Target, the ribonuclease VapC from Pleomorphomonadaceae: MIAIDTNVLLRLMVGDEADQARRAKAVVDDALGASSEVVISPIVLAEFVWTLRRSYKLSPRDVAAHLERLLTVPSIRIVDRDVVVTAVADYRRGPADFSDYLIAAYAEREGAHSVFSFDADAVKSGRFHAVP

Starting binder, a nanobody (VHH): QVQLQESGGGLVQAGGSLRLSCAASEHDIFINGVGWFRQAPGKEREFVAAIVVIDGSTYYADSVKGRFTISRDNAKRTQYLQMSSLKPEDTAVYYCAAMRLLKGLDDPDYYNYWGQGTQVTVSS

Structure prediction before any mutation:
């Protein structure tokens, strides 16, 4: 079992840095050849989404498709998978950032009755209340 | 290293049909979009059709819409282009392509892997 950080995930998914992409692939292939899993945390996914949006200019719809694909791979273990599944589904349909939907999904799992934000898009999503 | 191999090209009369196939040499969980492009003699390579792997969403160039159908068998890592009502203008080398990052499905610059091409010739 190995874990990867955001930059390793980006090299695997984007492939635009040939040397690093090859090296990242080799690390993952060695783990999978040992019938092991590759662990990805929600923090890595949040950074990954931010980078795809800001640096690669992907639409939220296309980013959501990438996240959905990762969730389908048996050899990829997503930490707090139930939270991530909820957040990805909400992100596909709503106006807020992916990290906002992670915050809301974690709050719901903890039984919070309200989640507060200063961010207008977070409030518009229906998952957050405006800070008075 | 993913390699793409086209098959099914050939000579056909106008109004006829052909089915192109493209198989990937190995599984790659990071391929997220697949498509077909074509290049006629003396022309730039142009977009024909694409399909998104995760949800099966399809995209077509206006010139082929209604006549061509792209599909994919994920288990076989194979995409297909069903071409119907073929015209002499469809004569070209057809290329299979695959992309990792879903961006610009109609832009050849965003595709990471390319096949060798298969000739389609439509006679009048």
């Amino acid at each position: 079992m190995i874990a990867i950080d955001t930059n390793v995930l980006l090299r695997l998914m984007v492939g635009d840095e040939a040397d690093q992409a090859r090296r990242a692939k080799a690390v993952v292939d060695d783990a999978l050849g040992a019938s092991s899993e590759v662990v990805i945390s929600p923090i890595v996914l949040a950074e990954f989404v931010w980078t795809l949006r800001r640096s690669y200019k992907l639409s939220p719809r296309d980013v959501a498709a990438h996240l959905e694909r990762l969730l389908t791979v048996p050899s990829i273990r997503i930490v707090d998978r139930d939270v991530v599944v909820t957040a990805v589904a909400d992100y596909r349909r709503g106006p807020a950032d992916f990290s906002d939907y992670l915050i809301a999904a974690y709050a719901e799992r903890e039984g919070a009755h309200s989640v507060f934000s200063f961010d207008a898009d977070a409030v518009k999503s229906g998952r957050f209340h405006a800070v008075p | 290293q993913v390699q793409l191999q086209e098959s099914g090209g050939g000579l056909v009369q106008a109004g006829g049909s052909l089915r192109l196939s493209c198989a990937a040499s190995e599984h790659d969980i990071f391929i997220n979009g697949v498509g077909w492009f074509r290049q006629a003699p003396g022309k730039e390579r142009e977009f024909v059709a694409a399909i998104v792997v995760i949800d099966g969403s399809t995209y077509y160039a206006d010139s082929v819409k209604g006549r061509f159908t792209i599909s994919r068998d994920n288990a076989k890592r194979t995409q297909y282009l069903q071409m119907s009502s073929l015209k002499p203008e469809d004569t070209a080398v057809y290329y299979c392509a695959a992309m990792r990052l879903l961006k610009g499905l109609d832009d050849p610059d965003y595709y990471n892997y390319w096949g060798q091409g298969t000739q389609v010739t439509v006679s009048s």

The site was a largely helical surface of the target, where hydrophobic residues such as L12, M13, V14 and V73 lay alongside H66, E68 and R69. The starting binder met it with all three CDR loops. Residues are numbered sequentially along each chain, without an antibody numbering scheme. All structures, and all judgements of whether binding rose, fell or held, were computed rather than measured. Each candidate was made from and compared with the parent, the best design up to that point.

## Candidate 1

In I29→W + I54→V, binder I29 (CDR1) had touched target V73 and hydrogen-bonded through its backbone to R69, while I54 (CDR2) had rested on target A65, E68 and R69. With both substitutions in place, the binder was predicted to outbind the starting design, and it became the parent. W29 additionally reached target P74, and V54 kept the isoleucine's partners. The broad indole may have covered more nonpolar surface, although neither substitution was tested alone.

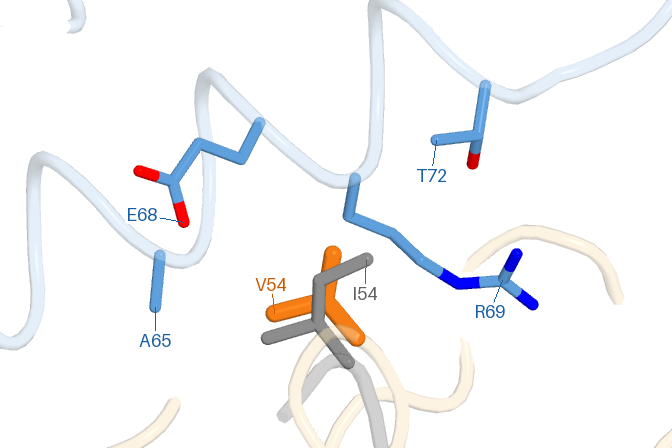
I54→V beside target A65, E68, R69 and T72, with the old side chain gray, the new one orange and target residues blue. Each close-up shows one of several predicted models, with close polar atoms joined by dashes; the discussion ignores those that don't recur across predictions.

## Candidate 2

E26→Y + Y59→D altered a CDR1 residue that only grazed target K25 and a CDR2 residue with no stable contact. Relative to the parent, the pair gave an equivalent binder in the model and was not kept. Neither new residue engaged the target steadily, suggesting that both positions were peripheral.

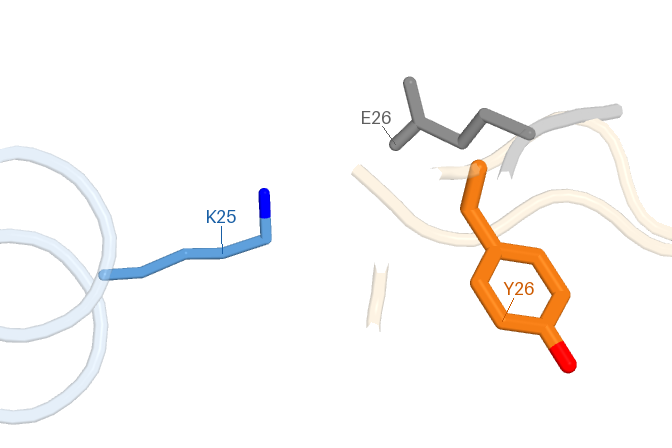
E26→Y near target K25.

## Candidate 3

I31→Y + L101→I replaced a CDR1 residue in marginal contact with target R69 and a CDR3 leucine lying against target Y56, L58 and H66. The computed call was much worse. I101 gained M13 and V14 but left Y56, and the Y31 backbone bonded to R69 while binder W29 and V54 lost their contacts with that arginine. This rearrangement may have been costly, but either substitution could have caused it.

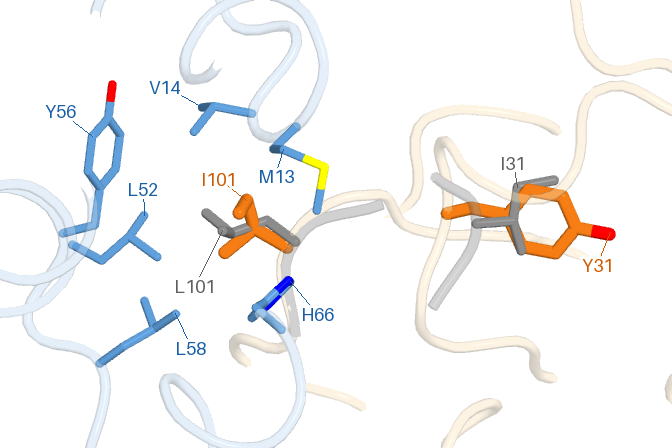
L101→I and I31→Y, with target M13, V14, L52, Y56, L58 and H66.

## Candidate 4

L101→F alone changed the same leucine, which contacted target Y56, L58 and H66. Introducing it was predicted to lower binding sharply. The complex could not be modelled reliably, so no new contacts could be assigned. The larger, rigid ring may have been hard to accommodate in this parent's arrangement.

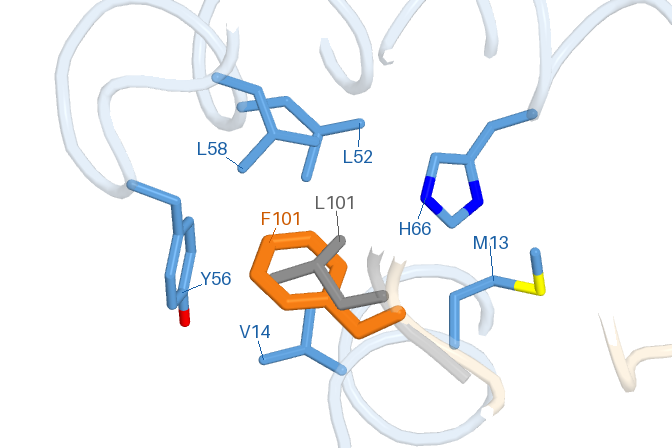
L101→F among target M13, V14, L52, Y56, L58 and H66.

## Candidate 5

The next substitutions were D28→V + F30→V + Y59→W. In CDR1, D28 had brushed target K25 and R69, and F30 had lain on target L12, M13 and L70; Y59 had no lasting partner. In silico, the variant's affinity was on par with that of the parent, which was retained. V30 kept only M13, but binder W29 moved onto target L12, M13 and I76, and W59 met target R61. These gains may have offset the missing phenyl ring.

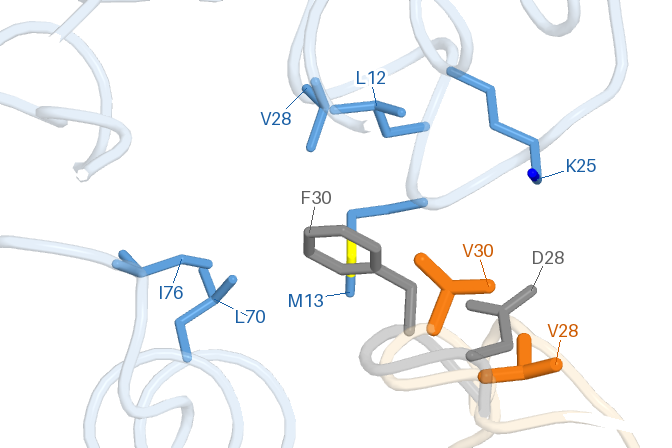
F30→V and D28→V, with target L12, M13, K25, V28, L70 and I76.

## Candidate 6

L102→Q changed a CDR3 leucine that sat against target D62 and H66, its backbone hydrogen-bonded to H66. In this variant, interaction with the target was predicted to be strongly disfavoured, and no dependable binding geometry emerged. A polar amide was presumably a poor replacement for leucine's nonpolar contact with the helix.

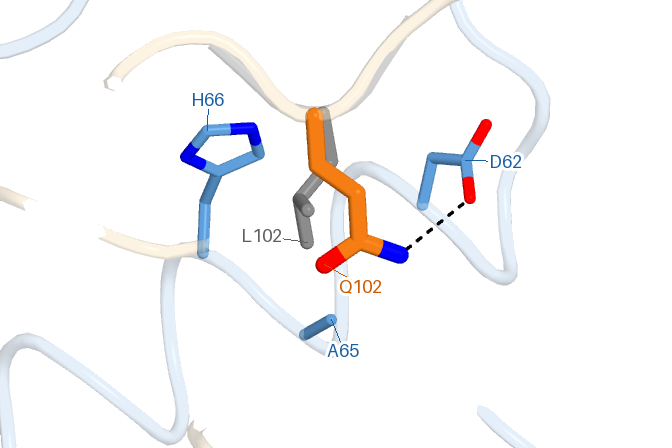
L102→Q beside target D62, A65 and H66.

## Candidate 7

R100→L removed a CDR3 arginine that hydrogen-bonded to the backbone of target L12. With it in place, the binder was predicted to underperform the parent. L100 touched target M13, and binder L101 gained a backbone hydrogen bond to that residue. These apparently did not compensate for the arginine's bond, which a leucine side chain cannot donate.

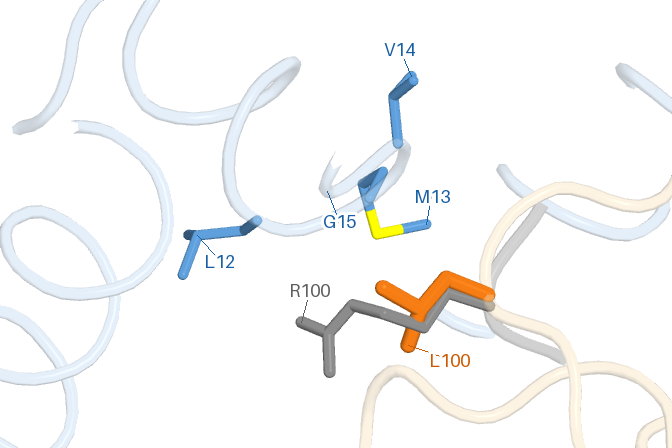
R100→L near target L12, M13, V14 and G15.

## Candidate 8

F30→I replaced the CDR1 ring that contacted target L12, M13 and L70. Relative to the parent, it gave a better predicted binder and was carried forward. I30 lay against target M13 and K25, while binder W29 gave up P74 and its R69 bond to settle on target L12, M13 and V28. The smaller residue probably made room for the tryptophan on this hydrophobic patch, as valine may have done in candidate 5.

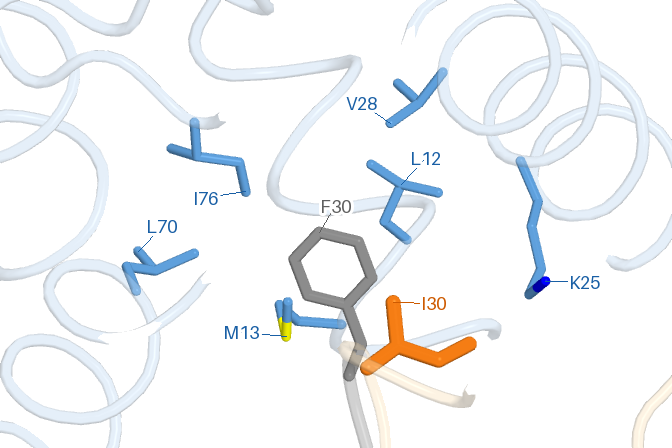
F30→I among target L12, M13, K25, V28, L70 and I76.

## Candidate 9

In I30→W + M99→K + L101→F, I30 had touched target M13 and K25, M99 (CDR3) had no persistent contact, and L101 had met target V14, Y56, L58 and H66. The computed call was better, and this candidate became the parent.

W30 spread over target L12, K25, V28, L70 and V73 and hydrogen-bonded to target D29, suiting a ring that is mostly nonpolar but carries an NH donor. Binder W29 returned to P74, and the backbones of binder D28 and W29 bonded to R69. F101 added target L52 to the leucine's partners, while K99 made no steady contact. No single substitution could be credited. The contrast with candidate 4 suggested that the effect of F101 depended on the surrounding sequence.

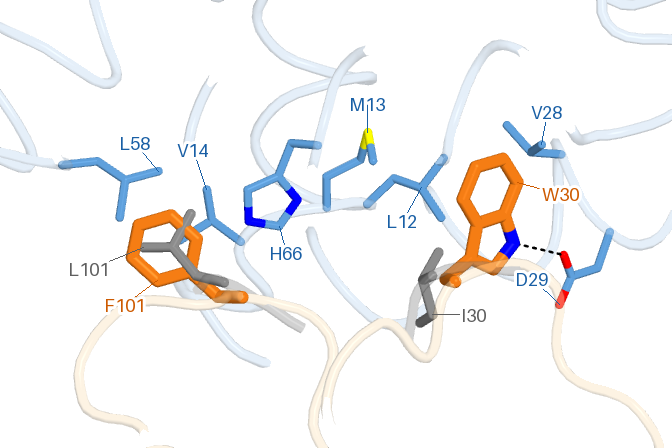
I30→W and L101→F, with target L12, M13, V14, V28, D29, L58 and H66.

## Candidate 10

L102→I exchanged the leucine on target D62 and H66 for its isomer. Introducing it was predicted to lower binding greatly. I102 kept the same partners and the backbone bond to H66, so the contacts did not explain the loss. Branching nearer the backbone may have strained the loop.

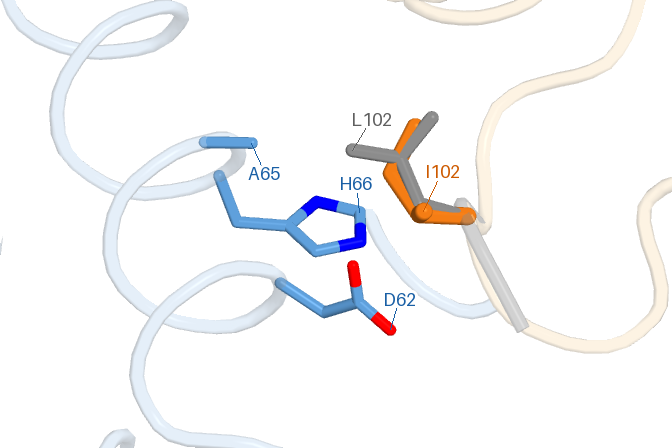
L102→I beside target D62, A65 and H66.

## Candidate 11

N32→R replaced a CDR1 asparagine that hydrogen-bonded to the backbone of target A65 and leaned on R69. In silico, affinity declined steeply relative to the parent, and the binder's placement was uncertain. A long cationic side chain may have been both crowded and repelled beside R69.

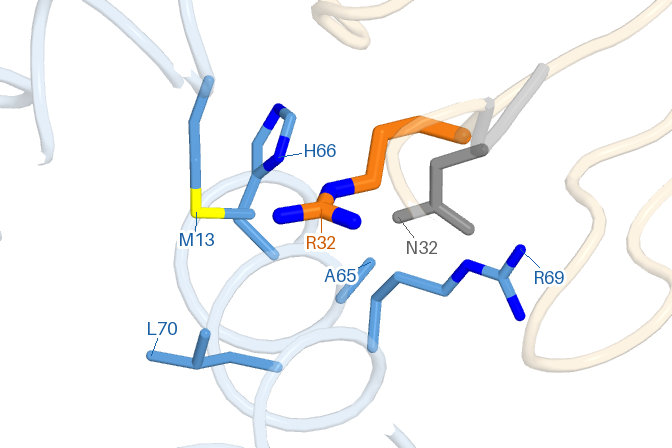
N32→R laid onto the parent's pose, with target M13, A65, H66, R69 and L70.

## Candidate 12

L102→F put an aromatic ring in place of the leucine contacting target D62 and H66. Interaction with the target was predicted to be heavily disfavoured, and modelling yielded no trustworthy complex. Together with the glutamine and isoleucine results, this implied a need for leucine's shape as well as its hydrophobicity.

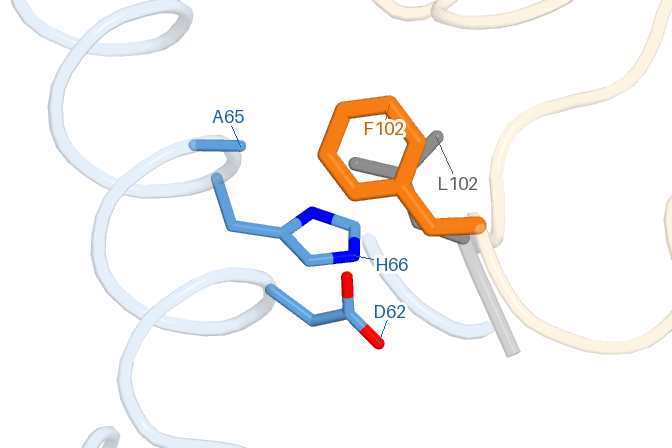
L102→F beside target D62, A65 and H66.

## Candidate 13

In V52→T + F101→V, V52 (CDR2) had scarcely reached target A65, whereas F101 had contacted target V14, L52, Y56, L58 and H66. With both in place, the binder was predicted to fall far short of the parent. T52 had no stable partner, and V101 retained only V14 and L58. Valine was probably too short to fill the pocket, though the threonine may have contributed.

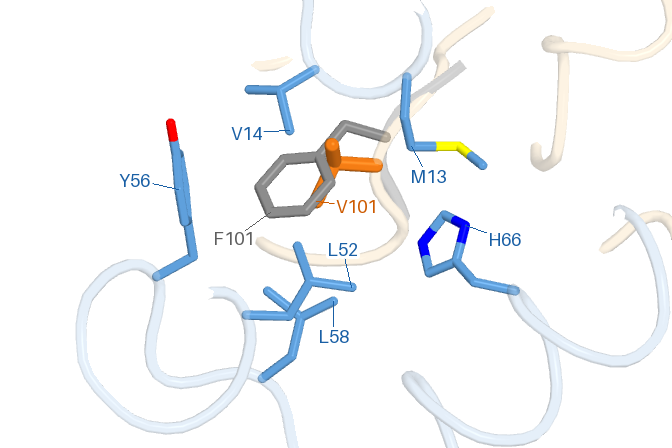
F101→V among target M13, V14, L52, Y56, L58 and H66.

## Candidate 14

K103→R altered a CDR3 lysine that hydrogen-bonded to the backbone of target Y56 and ran along L58. Relative to the parent, it gave a poorer predicted binder. R103 preserved the charge and the bond but lost L58, suggesting that the fit of lysine's aliphatic stem mattered.

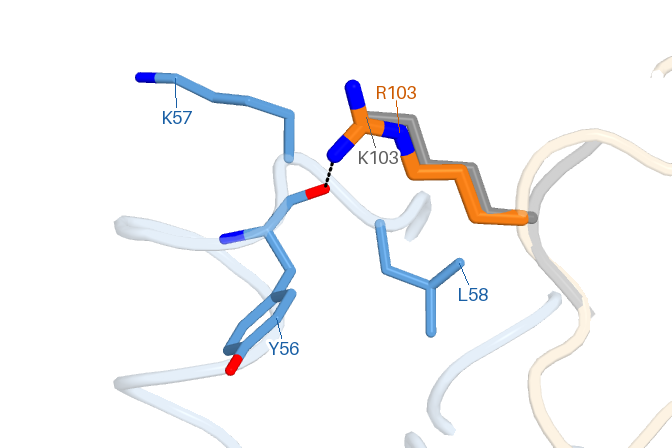
K103→R near target Y56, K57 and L58.

## Candidate 15

D28→L + L102→P removed an aspartate that by now formed a salt bridge with target K25 and a backbone bond to R69, along with the leucine on target D62 and H66. The computed call was much worse, with no well-defined docking arrangement. Leucine cannot pair with a charge, and proline restricts the backbone and lacks its NH, so either could have been responsible.

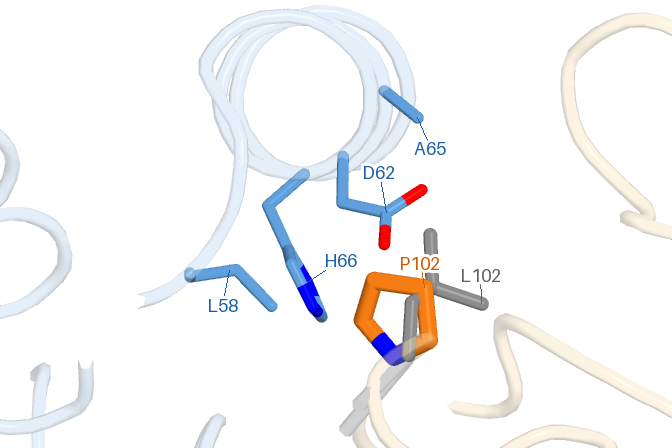
L102→P laid onto the parent's pose, with target L58, D62, A65 and H66.

## Candidate 16

D28→G alone deleted the side chain paired with target K25. Introducing it was predicted to lower binding substantially. G28 kept the backbone bond to R69, but the salt bridge vanished and binder N32 lost its bond to target A65. Lost charge pairing and a looser loop were both plausible causes. Valine had been tolerated here in candidate 5, whose parent lacked the bridge.

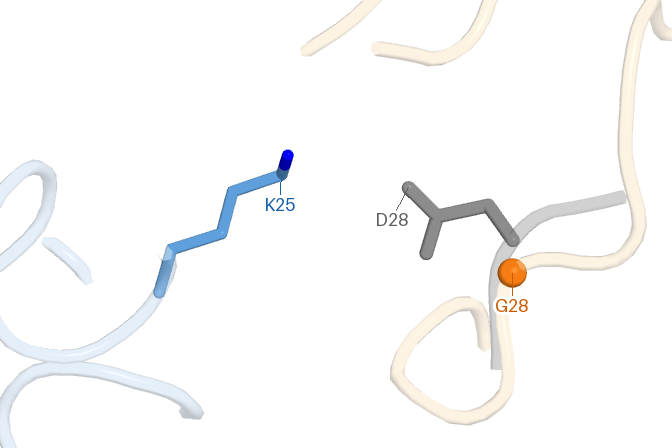
D28→G near target K25.

## Candidate 17

N32→D gave a negative charge to the residue that bonded to the target A65 backbone and touched R69. In silico, affinity fell far below the parent's, even though D32 formed a salt bridge with R69 and a hydrogen bond to H66. The A65 bond was lost, as was the bond from binder D28 to R69. A carboxylate cannot donate to a backbone carbonyl and is costly to bury, which may have outweighed the new pairing.

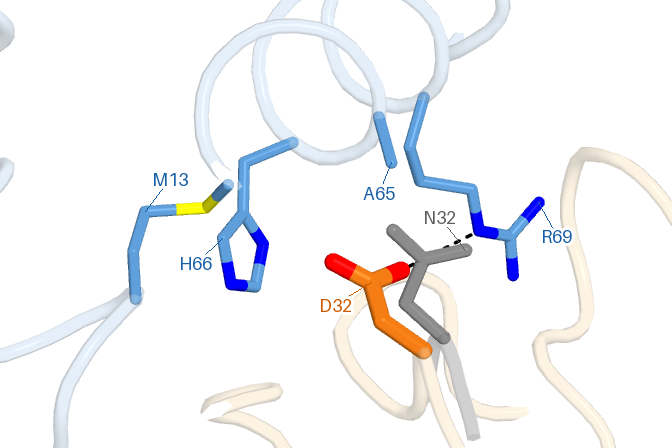
N32→D among target M13, A65, H66 and R69.

## Candidate 18

D28→Q + F101→L changed the partner of target K25 and the ring lying among target V14, L52, Y56, L58 and H66. Interaction with the target was predicted to be disfavoured. Q28 only skimmed K25 and R69, L101 lacked the L52 and H66 contacts, and binder W30 lost target V28 and D29. Both the missing charge and the smaller side chain may have contributed.

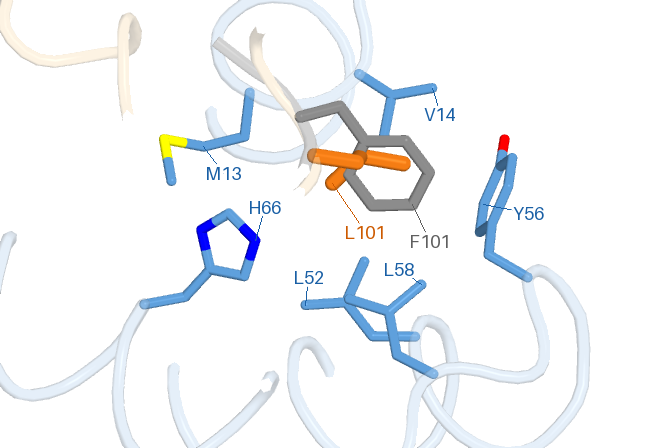
F101→L among target M13, V14, L52, Y56, L58 and H66.

## Final design

Candidate 9 was the best overall, with a confidently modelled interface and far better predicted binding than the starting design. Its net substitutions were I29→W + F30→W + I54→V + M99→K + L101→F.

Final sequence: QVQLQESGGGLVQAGGSLRLSCAASEHDWWINGVGWFRQAPGKEREFVAAIVVVDGSTYYADSVKGRFTISRDNAKRTQYLQMSSLKPEDTAVYYCAAKRFLKGLDDPDYYNYWGQGTQVTVSS

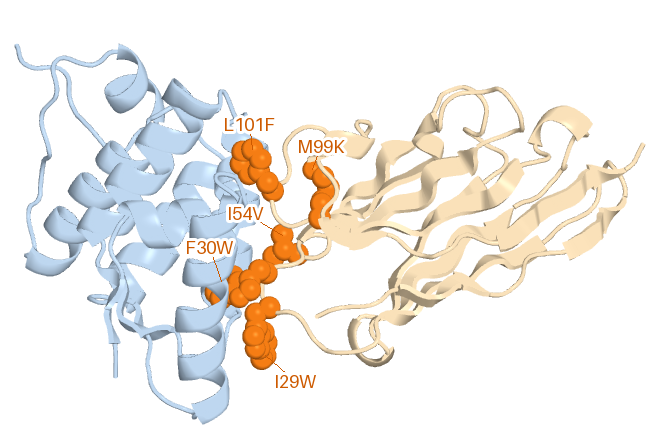
The final complex, with the target pale blue, the binder pale orange and the side chains that differ from the start as orange spheres.

The predictions favoured large hydrophobic side chains on two parts of this target. In CDR1, W29 covered target L32, V73 and P74, and W30 covered the patch around target L12, V28 and L70. In CDR3, F101 filled the pocket bounded by target V14, L52, Y56, L58 and H66, although phenylalanine fared badly when introduced alone into an earlier parent. Beside it, leucine was preferred to every alternative tried at binder position 102.

Around these, the models favoured specific polar partners: an acid at binder position 28 for target K25, a neutral amide at 32 for the A65 backbone, arginine at 100 for the L12 backbone, and lysine at 103 for Y56 and L58. Target R69 was held by the CDR1 backbone and binder V54, while binder D55 paired with target R92. Binder positions 26 and 59 appeared tolerant. The predictions argued against either charge at 32, glycine at 28, short or β-branched residues at 101 (tested only alongside other substitutions), and assuming that conservative exchanges at 102 or 103 would be harmless.